Changes to an antibody Fv against a bacterial tetratricopeptide repeat protein

Target: MIRRVATVVVALALLGCSCAGREASKAIEKADRAYQAEQYDQARAGYEEVLRRWPNSDAAIRAEEGLERLAKVGATPTPDSP

Starting Fv, with VH and VL each numbered sequentially: VH: QVQLQESGAELVRPGASVKLSCKASGYTFGNNEINWVKQRPGQGLEWIGNIDLDSGDTNYNQKFKDKATLTVDKSSNTAYIQLSSPTSEDSAVYYCTRLYLGIFYWGQGTTLTVSA VL: DIQLTQSPALMSASPGEKVTMTCSASSSVHLLYWYQQKPRSSPKPWIYLKSNLASGVPARFSGSGSGTSYSLTISSMEAEDAATYYCQQESYYRSTFGGGTKLELK

Here is the predicted structure of the unmutated complex.
């Protein structure tokens, strides 16, 4: 019982981490593509989503770097803008 | 533009049901959550929880799990907070907030007074 | 949930003094925000995403930090800076606030 429960929990955690890792990788790549296309509001939203949803991922490190790049280009959020 | 319009001030008797509203309007970019924040007179800010305006999915601060119920009317883009069995401890300003491109926008706040 | 501890709870500064207040998190955070609140007013976004000044915030304000340790600094105190400052974090769509630092003009 305890070993089976621990194994299931570990397997679910690994599967969750693996699925989360793929989702996080897709999300950060999408945000980086938006950045490269100079769609800075879209890139910012994408980096923020990575940090909110997968804060303990490698993608989160890349998302922090992406937000730093956005700050350096002087891109600021454009609230209230259609 | 991002706008949050909260319902007006309320004065209620202890135990009387109360439901506050927050209507969201304006442009949004990927973020659909409305957050609720409580502030008692002279006290700090407490996060109550949030609700997704599209899905109705909720997250609650454990402290408020048995006090607050968050709902949404998707057709009017309005979030609600219902407070169960209000007491004087529930007298506070209730803010709704929404994240948009790195900044949380705040409604004007709704003052709730629960008579002693 | 991640706890935010602000220090000091209360401080005072004379005009022209450098002011530094801190926000410590119980575990590492990425999304950290600061608010300024004056009596009878709603909190105002002040610093977002750790170090970016919100619109209209004077350049004498700065934010810094990473991981579990964050600071708000005023390079030279002005009378109008007397207020309560709150930090906020968000992780996994859940937010927490610090207890606040009340800054008074000496």
């Amino acid at each position: 019982m305890i070993r089976r429960v621990a194994t299931v929990v570990v397997a679910l955690a690994l599967l969750g981490c693996s699925c989360a890792g793929r989702e996080a990788s897709k999300a950060i790549e999408k945000a980086d593509r938006a950045y490269q296309a100079e769609q800075y509001d879209q890139a910012r939203a994408g980096y923020e989503e990575v940090l909110r949803r997968w804060p303990n991922s490698d993608a989160a490190i890349r998302a922090e770097e992406g937000l730093e790049r956005l700050a350096k280009v002087g891109a600021t959020p454009t609230p209230d803008s259609p | 533009q991002v706008q949050l319009q909260e319902s007006g001030a309320e004065l209620v008797r202890p135990g009387a049901s109360v439901k506050l509203s927050c209507k969201a309007s304006g442009y949004t970019f990927g973020n659909n959550e409305i957050n609720w924040v409580k502030q008692r007179p002279g006290q700090g800010l407490e996060w109550i929880g949030n609700i997704d305006l599209d899905s109705g999915d909720t997250n609650y601060n454990q402290k408020f799990k048995d006090k607050a119920t968050l709902t949404v009317d998707k057709s009017s883009n309005t979030a609600y907070i219902q407070l169960s069995s209000p007491t004087s401890e529930d007298s506070a300003v209730y803010y709704c907030t929404r994240l948009y491109l790195g900044i949380f926008y705040w409604g004007q706040g709704t003052t709730l007074t629960v008579s002693a | 949930d991640i706890q935010l501890t602000q220090s000091p709870a209360l401080m005072s500064a004379s005009p022209g003094e450098k002011v530094t207040m801190t926000c410590s998190a119980s575990s590492s955070v990425h999304l950290l925000y600061w608010y300024q609140q004056k009596p009878r007013s709603s909190p105002k976004p002040w610093i977002y995403l750790k170090s970016n000044l919100a619109s209209g915030v004077p350049a004498r304000f700065s934010g810094s930090g990473s991981g579990t340790s964050y600071s708000l600094t005023i390079s030279s105190m002005e009378a109008e800076d007397a207020a309560t400052y709150y930090c906020q974090q968000e992780s996994y769509y859940r937010s927490t606030f610090g207890g606040g630092t009340k800054l008074e003009l000496k």

All structures and verdicts on binding here come from computation, not measurement.

Variant 1. VL L31→I/Y93→V altered the starting design, the first incumbent. L31 in CDR-L1 had rested against target L51 and R52, while Y93 in CDR-L3 had lain against target R52 and R53 and hydrogen-bonded to E49. With these changes in place, the binder was predicted to bind far worse. No reliable pose emerged. Valine lacks tyrosine's reach and hydroxyl, and isoleucine branches closer to the backbone than leucine, so either could have spoiled the fit.

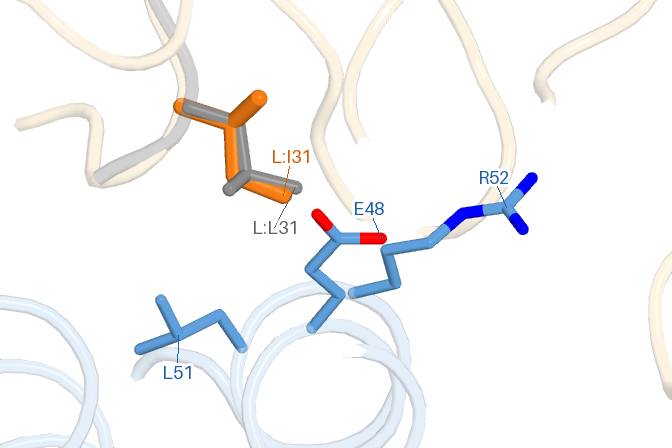
VL L31→I overlaid on the earlier pose near target E48, L51 and R52, with the old side chain gray, the new one orange and target residues blue. Dashes in these pictures mark polar contacts in a single prediction; the text counts only contacts that most of the models share.

Variant 2. VH E33→D shortened a CDR-H1 acid that had formed a salt bridge with target R52. In this variant, the modelled bond with the target was about as strong as in the incumbent, which stayed. D33 made no lasting contact, while VL Y93 gained packing against target E49. The bridge seemed dispensable, perhaps because VL E90 also paired with that arginine.

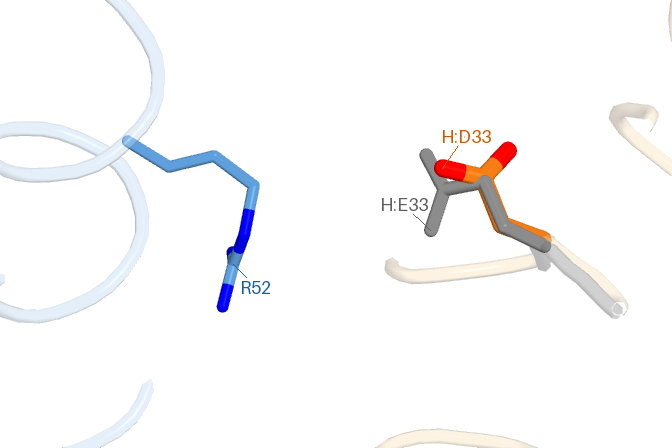
VH E33→D beside target R52.

Variant 3. VL H30→S/Y92→N replaced two rings. H30 in CDR-L1 had touched target L51, P55 and E64, hydrogen-bonding to E64 and the P55 backbone. Y92 in CDR-L3 had leaned on target P55, hydrogen-bonded to N56 and bonded backbone to backbone with R52. The variant was dropped, with far weaker predicted binding. Its pose was uncertain, but small polar side chains probably could not cover the target's P55 loop as the rings had.

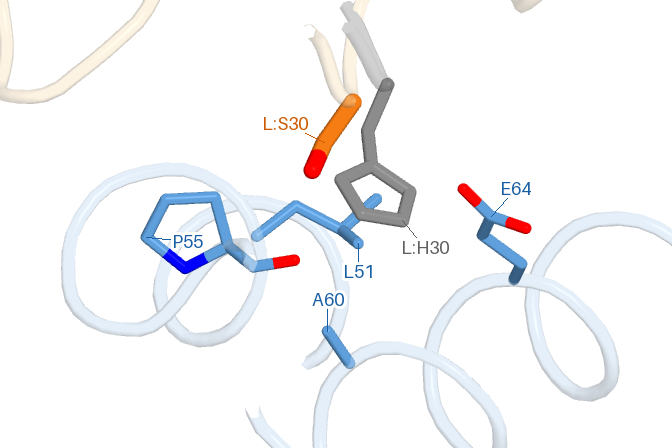
VL H30→S with target L51, P55, A60 and E64.

Variant 4. VL L49→R put a charge in CDR-L2, where leucine had met L67 on a target helix. With arginine there, the binder was expected to bind far worse. The model could not settle on a pose. A charged group is costly to bury and plausibly suited this hydrophobic contact poorly.

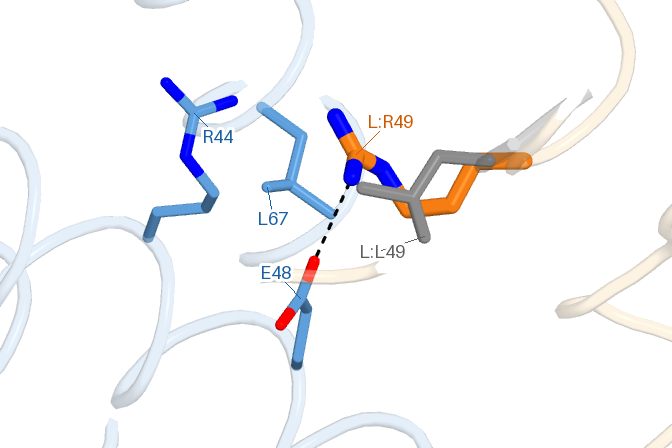
VL L49→R with target R44, E48 and L67.

Variant 5. VH L99→W enlarged a CDR-H3 residue that had lain against target R52. The computed bond was far weaker than in the incumbent. No dependable pose was found, though the bulky indole may have crowded the binder loops gathered around that arginine.

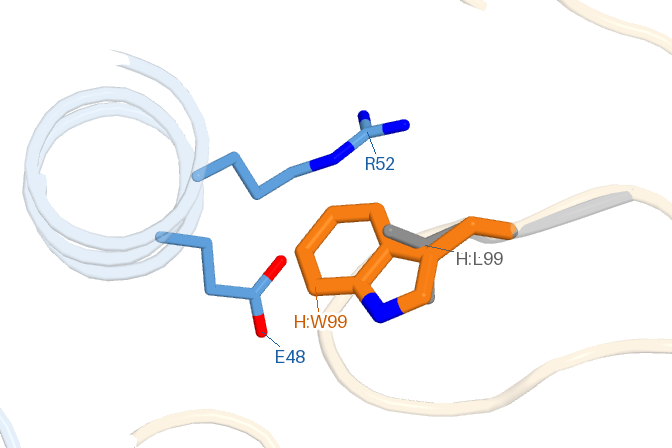
VH L99→W overlaid on the earlier pose near target E48 and R52.

Variant 6. VH Y27→L/VL E90→G changed a CDR-H1 tyrosine that had only grazed target S81 and a CDR-L3 glutamate that had packed and formed a salt bridge with target R52. The variant was set aside, as it was predicted to bind worse. Its placement was unresolved. Losing the acid was the more obvious suspect, but the two changes were never separated.

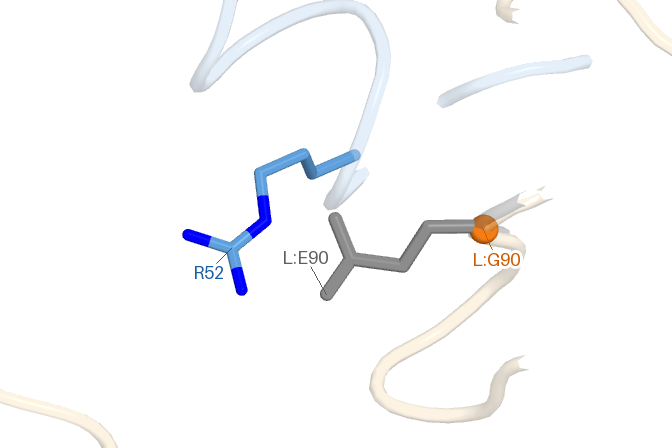
VL E90→G overlaid on the earlier pose beside target R52.

Variant 7. VL L31→D/E90→W replaced the leucine against target L51 and R52 and the acid paired with R52. With both in place, the binder was predicted to bind far worse. There was no trustworthy pose to inspect. Aspartate brought charge to a hydrophobic contact, and tryptophan exchanged a complementary charge for bulk, so either could have been responsible.

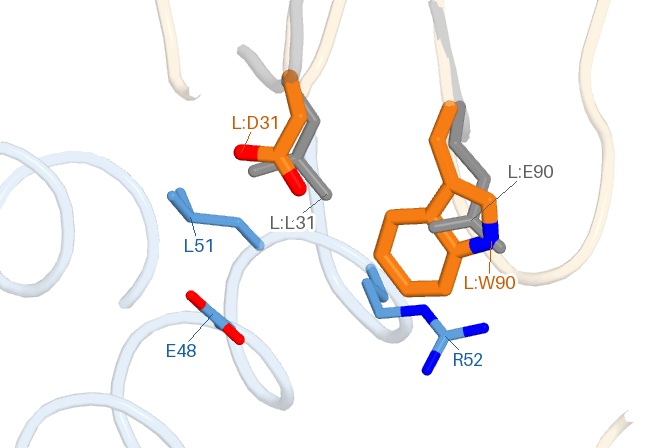
VL L31→D/E90→W overlaid on the earlier pose near target E48, L51 and R52.

Variant 8. VH Y100→I/VL Y92→W changed the CDR-H3 tyrosine resting on target P79 and the CDR-L3 tyrosine engaging target R52, P55 and N56. The modelled bond was weaker than in the incumbent. The pose was again uncertain. Aromatic faces pack well on proline, which isoleucine may have failed to reproduce, while tryptophan lacked the hydroxyl that probably reached N56.

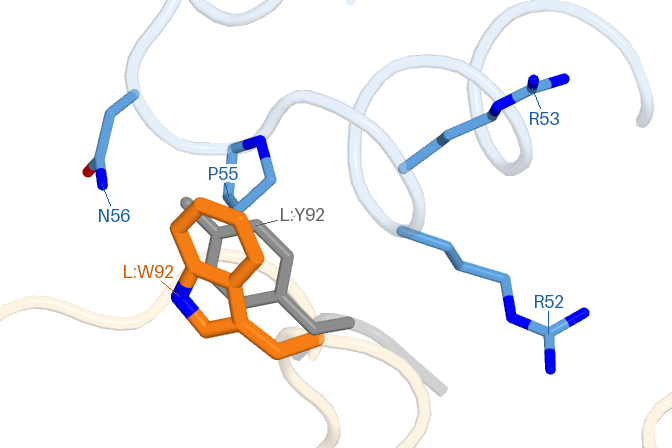
VL Y92→W overlaid on the earlier pose near target R52, R53, P55 and N56.

Variant 9. VL H30→S/K50→R altered two partners of target E64: the hydrogen-bonding histidine, which also touched target L51 and P55, and a salt-bridging lysine in CDR-L2. The variant was discarded, with far poorer predicted binding. No clear pose resulted. Arginine preserved the charge, so suspicion fell more on the missing histidine, although the lysine's shape might also have mattered.

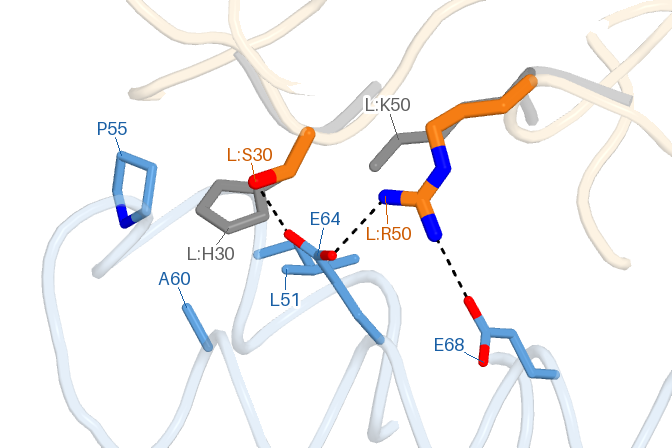
VL H30→S/K50→R with target L51, P55, A60, E64 and E68.

Variant 10. VH L101→R changed a CDR-H3 leucine that had touched target D41 and P77. With arginine in place, the binder was predicted to bind far better and became the incumbent. R101 formed a salt bridge with target D41 and packed against P77 and R44, despite the latter's like charge. VL S55 gained contact with target T78, while VH L99 and VL L31 lost their packing on target R52. The longer side chain probably helped by reaching more of the target, with the salt bridge offsetting the repulsion.

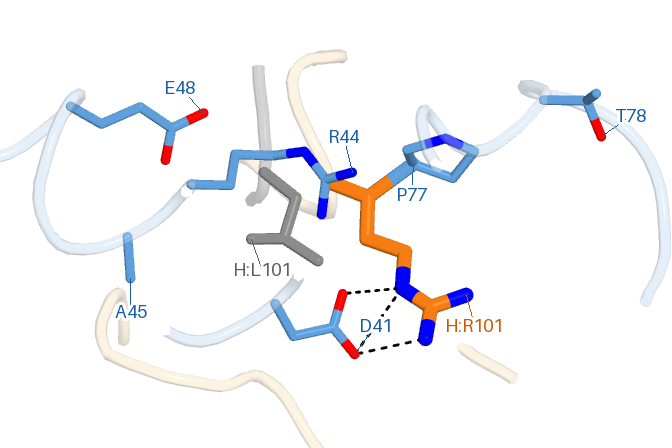
VH L101→R with target D41, R44, A45, E48, P77 and T78.

Variant 11. VH L99→T/R101→W replaced a leucine that now only brushed target E48 and the new arginine that engaged target D41, R44 and P77. The computed bond was stronger than in the incumbent, and both changes were carried forward. T99 made no persistent contact, but W101 lay against target R44, L67, L70, A71 and T76. VH Y100 gained packing on target R44 and T78, and VH F29 a backbone hydrogen bond to R44. VH Y105 lost a hydrogen bond to the target T78 backbone, and VL H30 and S55 lost packing on target P55 and T78, respectively. The indole plausibly gained more from this largely hydrophobic patch than arginine had from its salt bridge, though threonine's share was unknown.

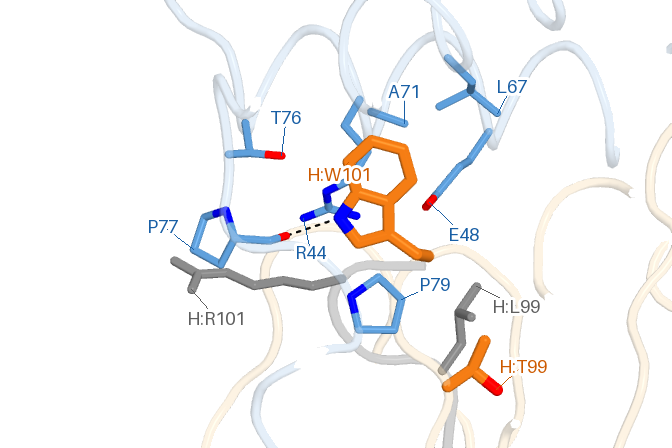
VH L99→T/R101→W, with the old binder overlaid on the new pose, near target R44, E48, L67, A71, T76, P77 and P79.

Variant 12. VL L32→F/E90→D changed a CDR-L1 leucine with no regular target contact and the acid paired with target R52. The variant was predicted to bind better and was kept as the incumbent. F32 also stayed off the target, and D90 retained both the packing and the salt bridge. VL H30 regained target P55 and VL L31 regained target R52. Among the losses were VL H30 on target I61, VL S91 on target P55 and the hydrogen bond from VL Y93 to target E49. The loops may have settled more favorably, but the contacts did not show which change helped.

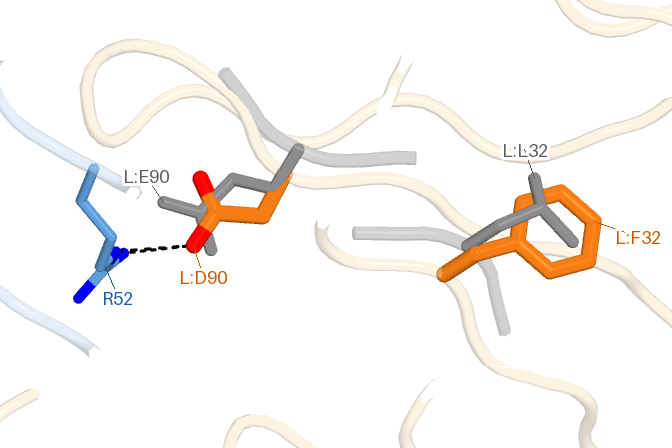
VL L32→F/E90→D beside target R52.

Variant 13. VL L49→R returned on the new incumbent, where the leucine still touched target L67. With this change, the binder was expected to bind far worse. R49 reached L67 too, but VH W101 lost that contact and VH Y100 lost target R44. Arginine apparently fitted the hydrophobic site poorly and disturbed its neighbors, forming no salt bridge with nearby target E68 in return.

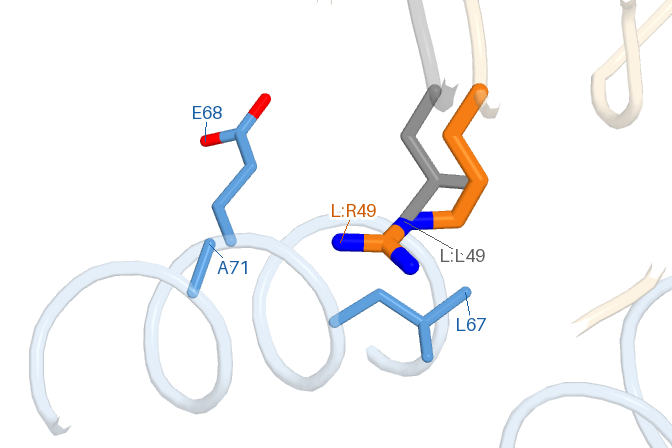
VL L49→R with target L67, E68 and A71.

Variant 14. VH G102→R added a side chain to a CDR-H3 glycine that lay just within reach of target E48. The modelled bond was far weaker than in the incumbent. R102 pressed against E48 without forming a salt bridge. The contacts alone did not explain the loss; the loop may have needed glycine's small size or backbone flexibility.

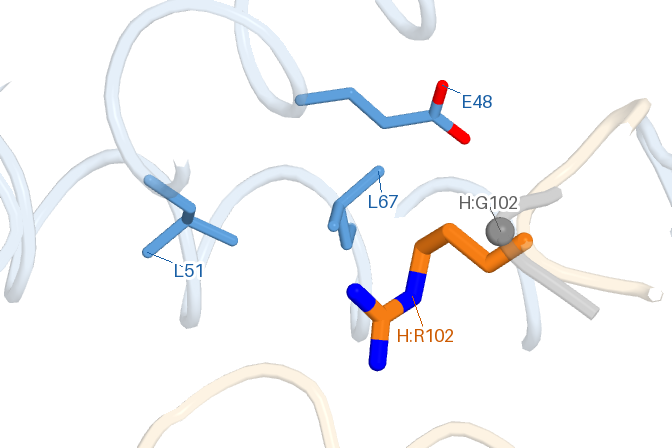
VH G102→R with target E48, L51 and L67.

Variant 15. VH T28→N/VL L49→R combined a CDR-H1 position that had no stable target contact with the leucine on target L67. The variant was rejected, with far weaker predicted binding. N28 stayed clear of the target, and R49 touched L67. VH F29 traded target D41 for P82, VL S55 gained target T78, and VL H30 lost target A60. Arginine was the likely cause, since it had produced a similar fall alone.

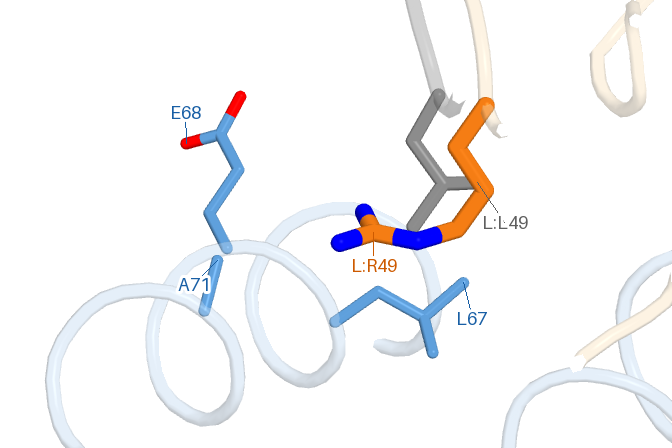
VL L49→R with target L67, E68 and A71.

Variant 16. VH N32→D/VL L49→R changed another CDR-H1 residue without a lasting target contact, along with the same leucine on target L67. With this pair, the binder was predicted to bind far worse. No convincing pose emerged. Arginine was probably enough to account for the result, leaving the aspartate's effect unknown.

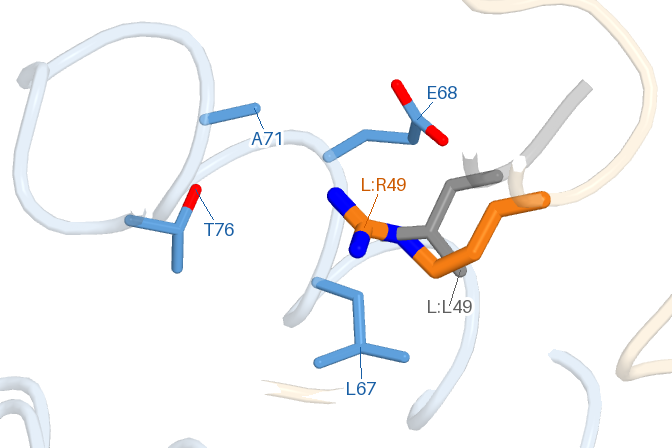
VL L49→R with target L67, E68, A71 and T76.

Variant 17. VL H30→S/Y92→N was repeated on the current incumbent. H30 had contacted target L51, P55, A60 and E64, with hydrogen bonds to E64 and the P55 backbone, while Y92 had engaged target R52, P55 and N56. The computed bond was weaker than in the incumbent. S30 merely skimmed target L51, P55 and E64, and N92 kept only the backbone bond to target R52. VL D90 also lost its packing on that arginine. The backbone bond survived replacement, whereas the other contacts evidently depended on the larger side chains.

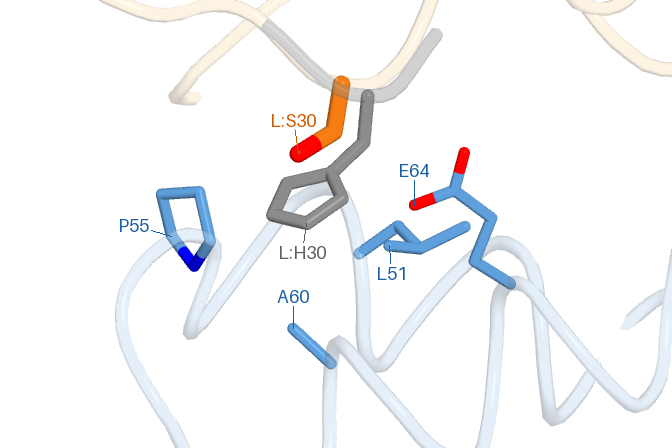
VL H30→S with target L51, P55, A60 and E64.

The best design was variant 12, carrying VH L99→T/L101→W and VL L32→F/E90→D. Its modelled interface was confident, and it was predicted to bind far better than the start.

Final Fv: VH: QVQLQESGAELVRPGASVKLSCKASGYTFGNNEINWVKQRPGQGLEWIGNIDLDSGDTNYNQKFKDKATLTVDKSSNTAYIQLSSPTSEDSAVYYCTRTYWGIFYWGQGTTLTVSA VL: DIQLTQSPALMSASPGEKVTMTCSASSSVHLFYWYQQKPRSSPKPWIYLKSNLASGVPARFSGSGSGTSYSLTISSMEAEDAATYYCQQDSYYRSTFGGGTKLELK

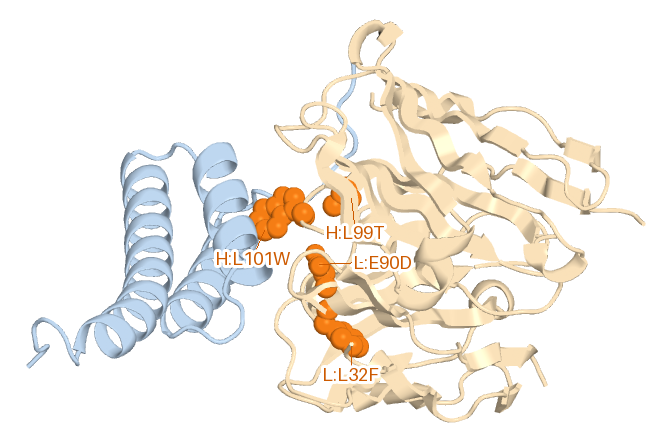
The final complex, with the target pale blue, the binder pale orange and side chains that differ from the start as orange spheres.

For this target, the predictions favor a large side chain at VH 101. Arginine improved on leucine, and the best design had tryptophan against target R44, L67, L70, A71 and T76, together with a small threonine at VH 99. Beside it, they favor leucine at VL 49 for target L67 and glycine at VH 102. The aromatic VH Y100 and Y105 covered the target loop from P77 to P79, while VH F29 met target D41 and R44.

At target R52, the predictions favor an acid at VL 90, flanked by VL L31 and Y93; the salt bridge from VH E33 appeared less important. Around target P55, N56 and E64, they favor VL H30 and Y92, rings that both pack and hydrogen-bond, with VL K50 supplying a positive charge. Support for most of these VL residues came from paired changes, so their individual weights remain uncertain.

The clearest things to avoid are arginine at VL 49 or VH 102, tryptophan at VH 99, and shrinking VL H30 and Y92 together. A nearby acid on the target was not reason enough to add arginine: the predictions rewarded it only where it formed a salt bridge.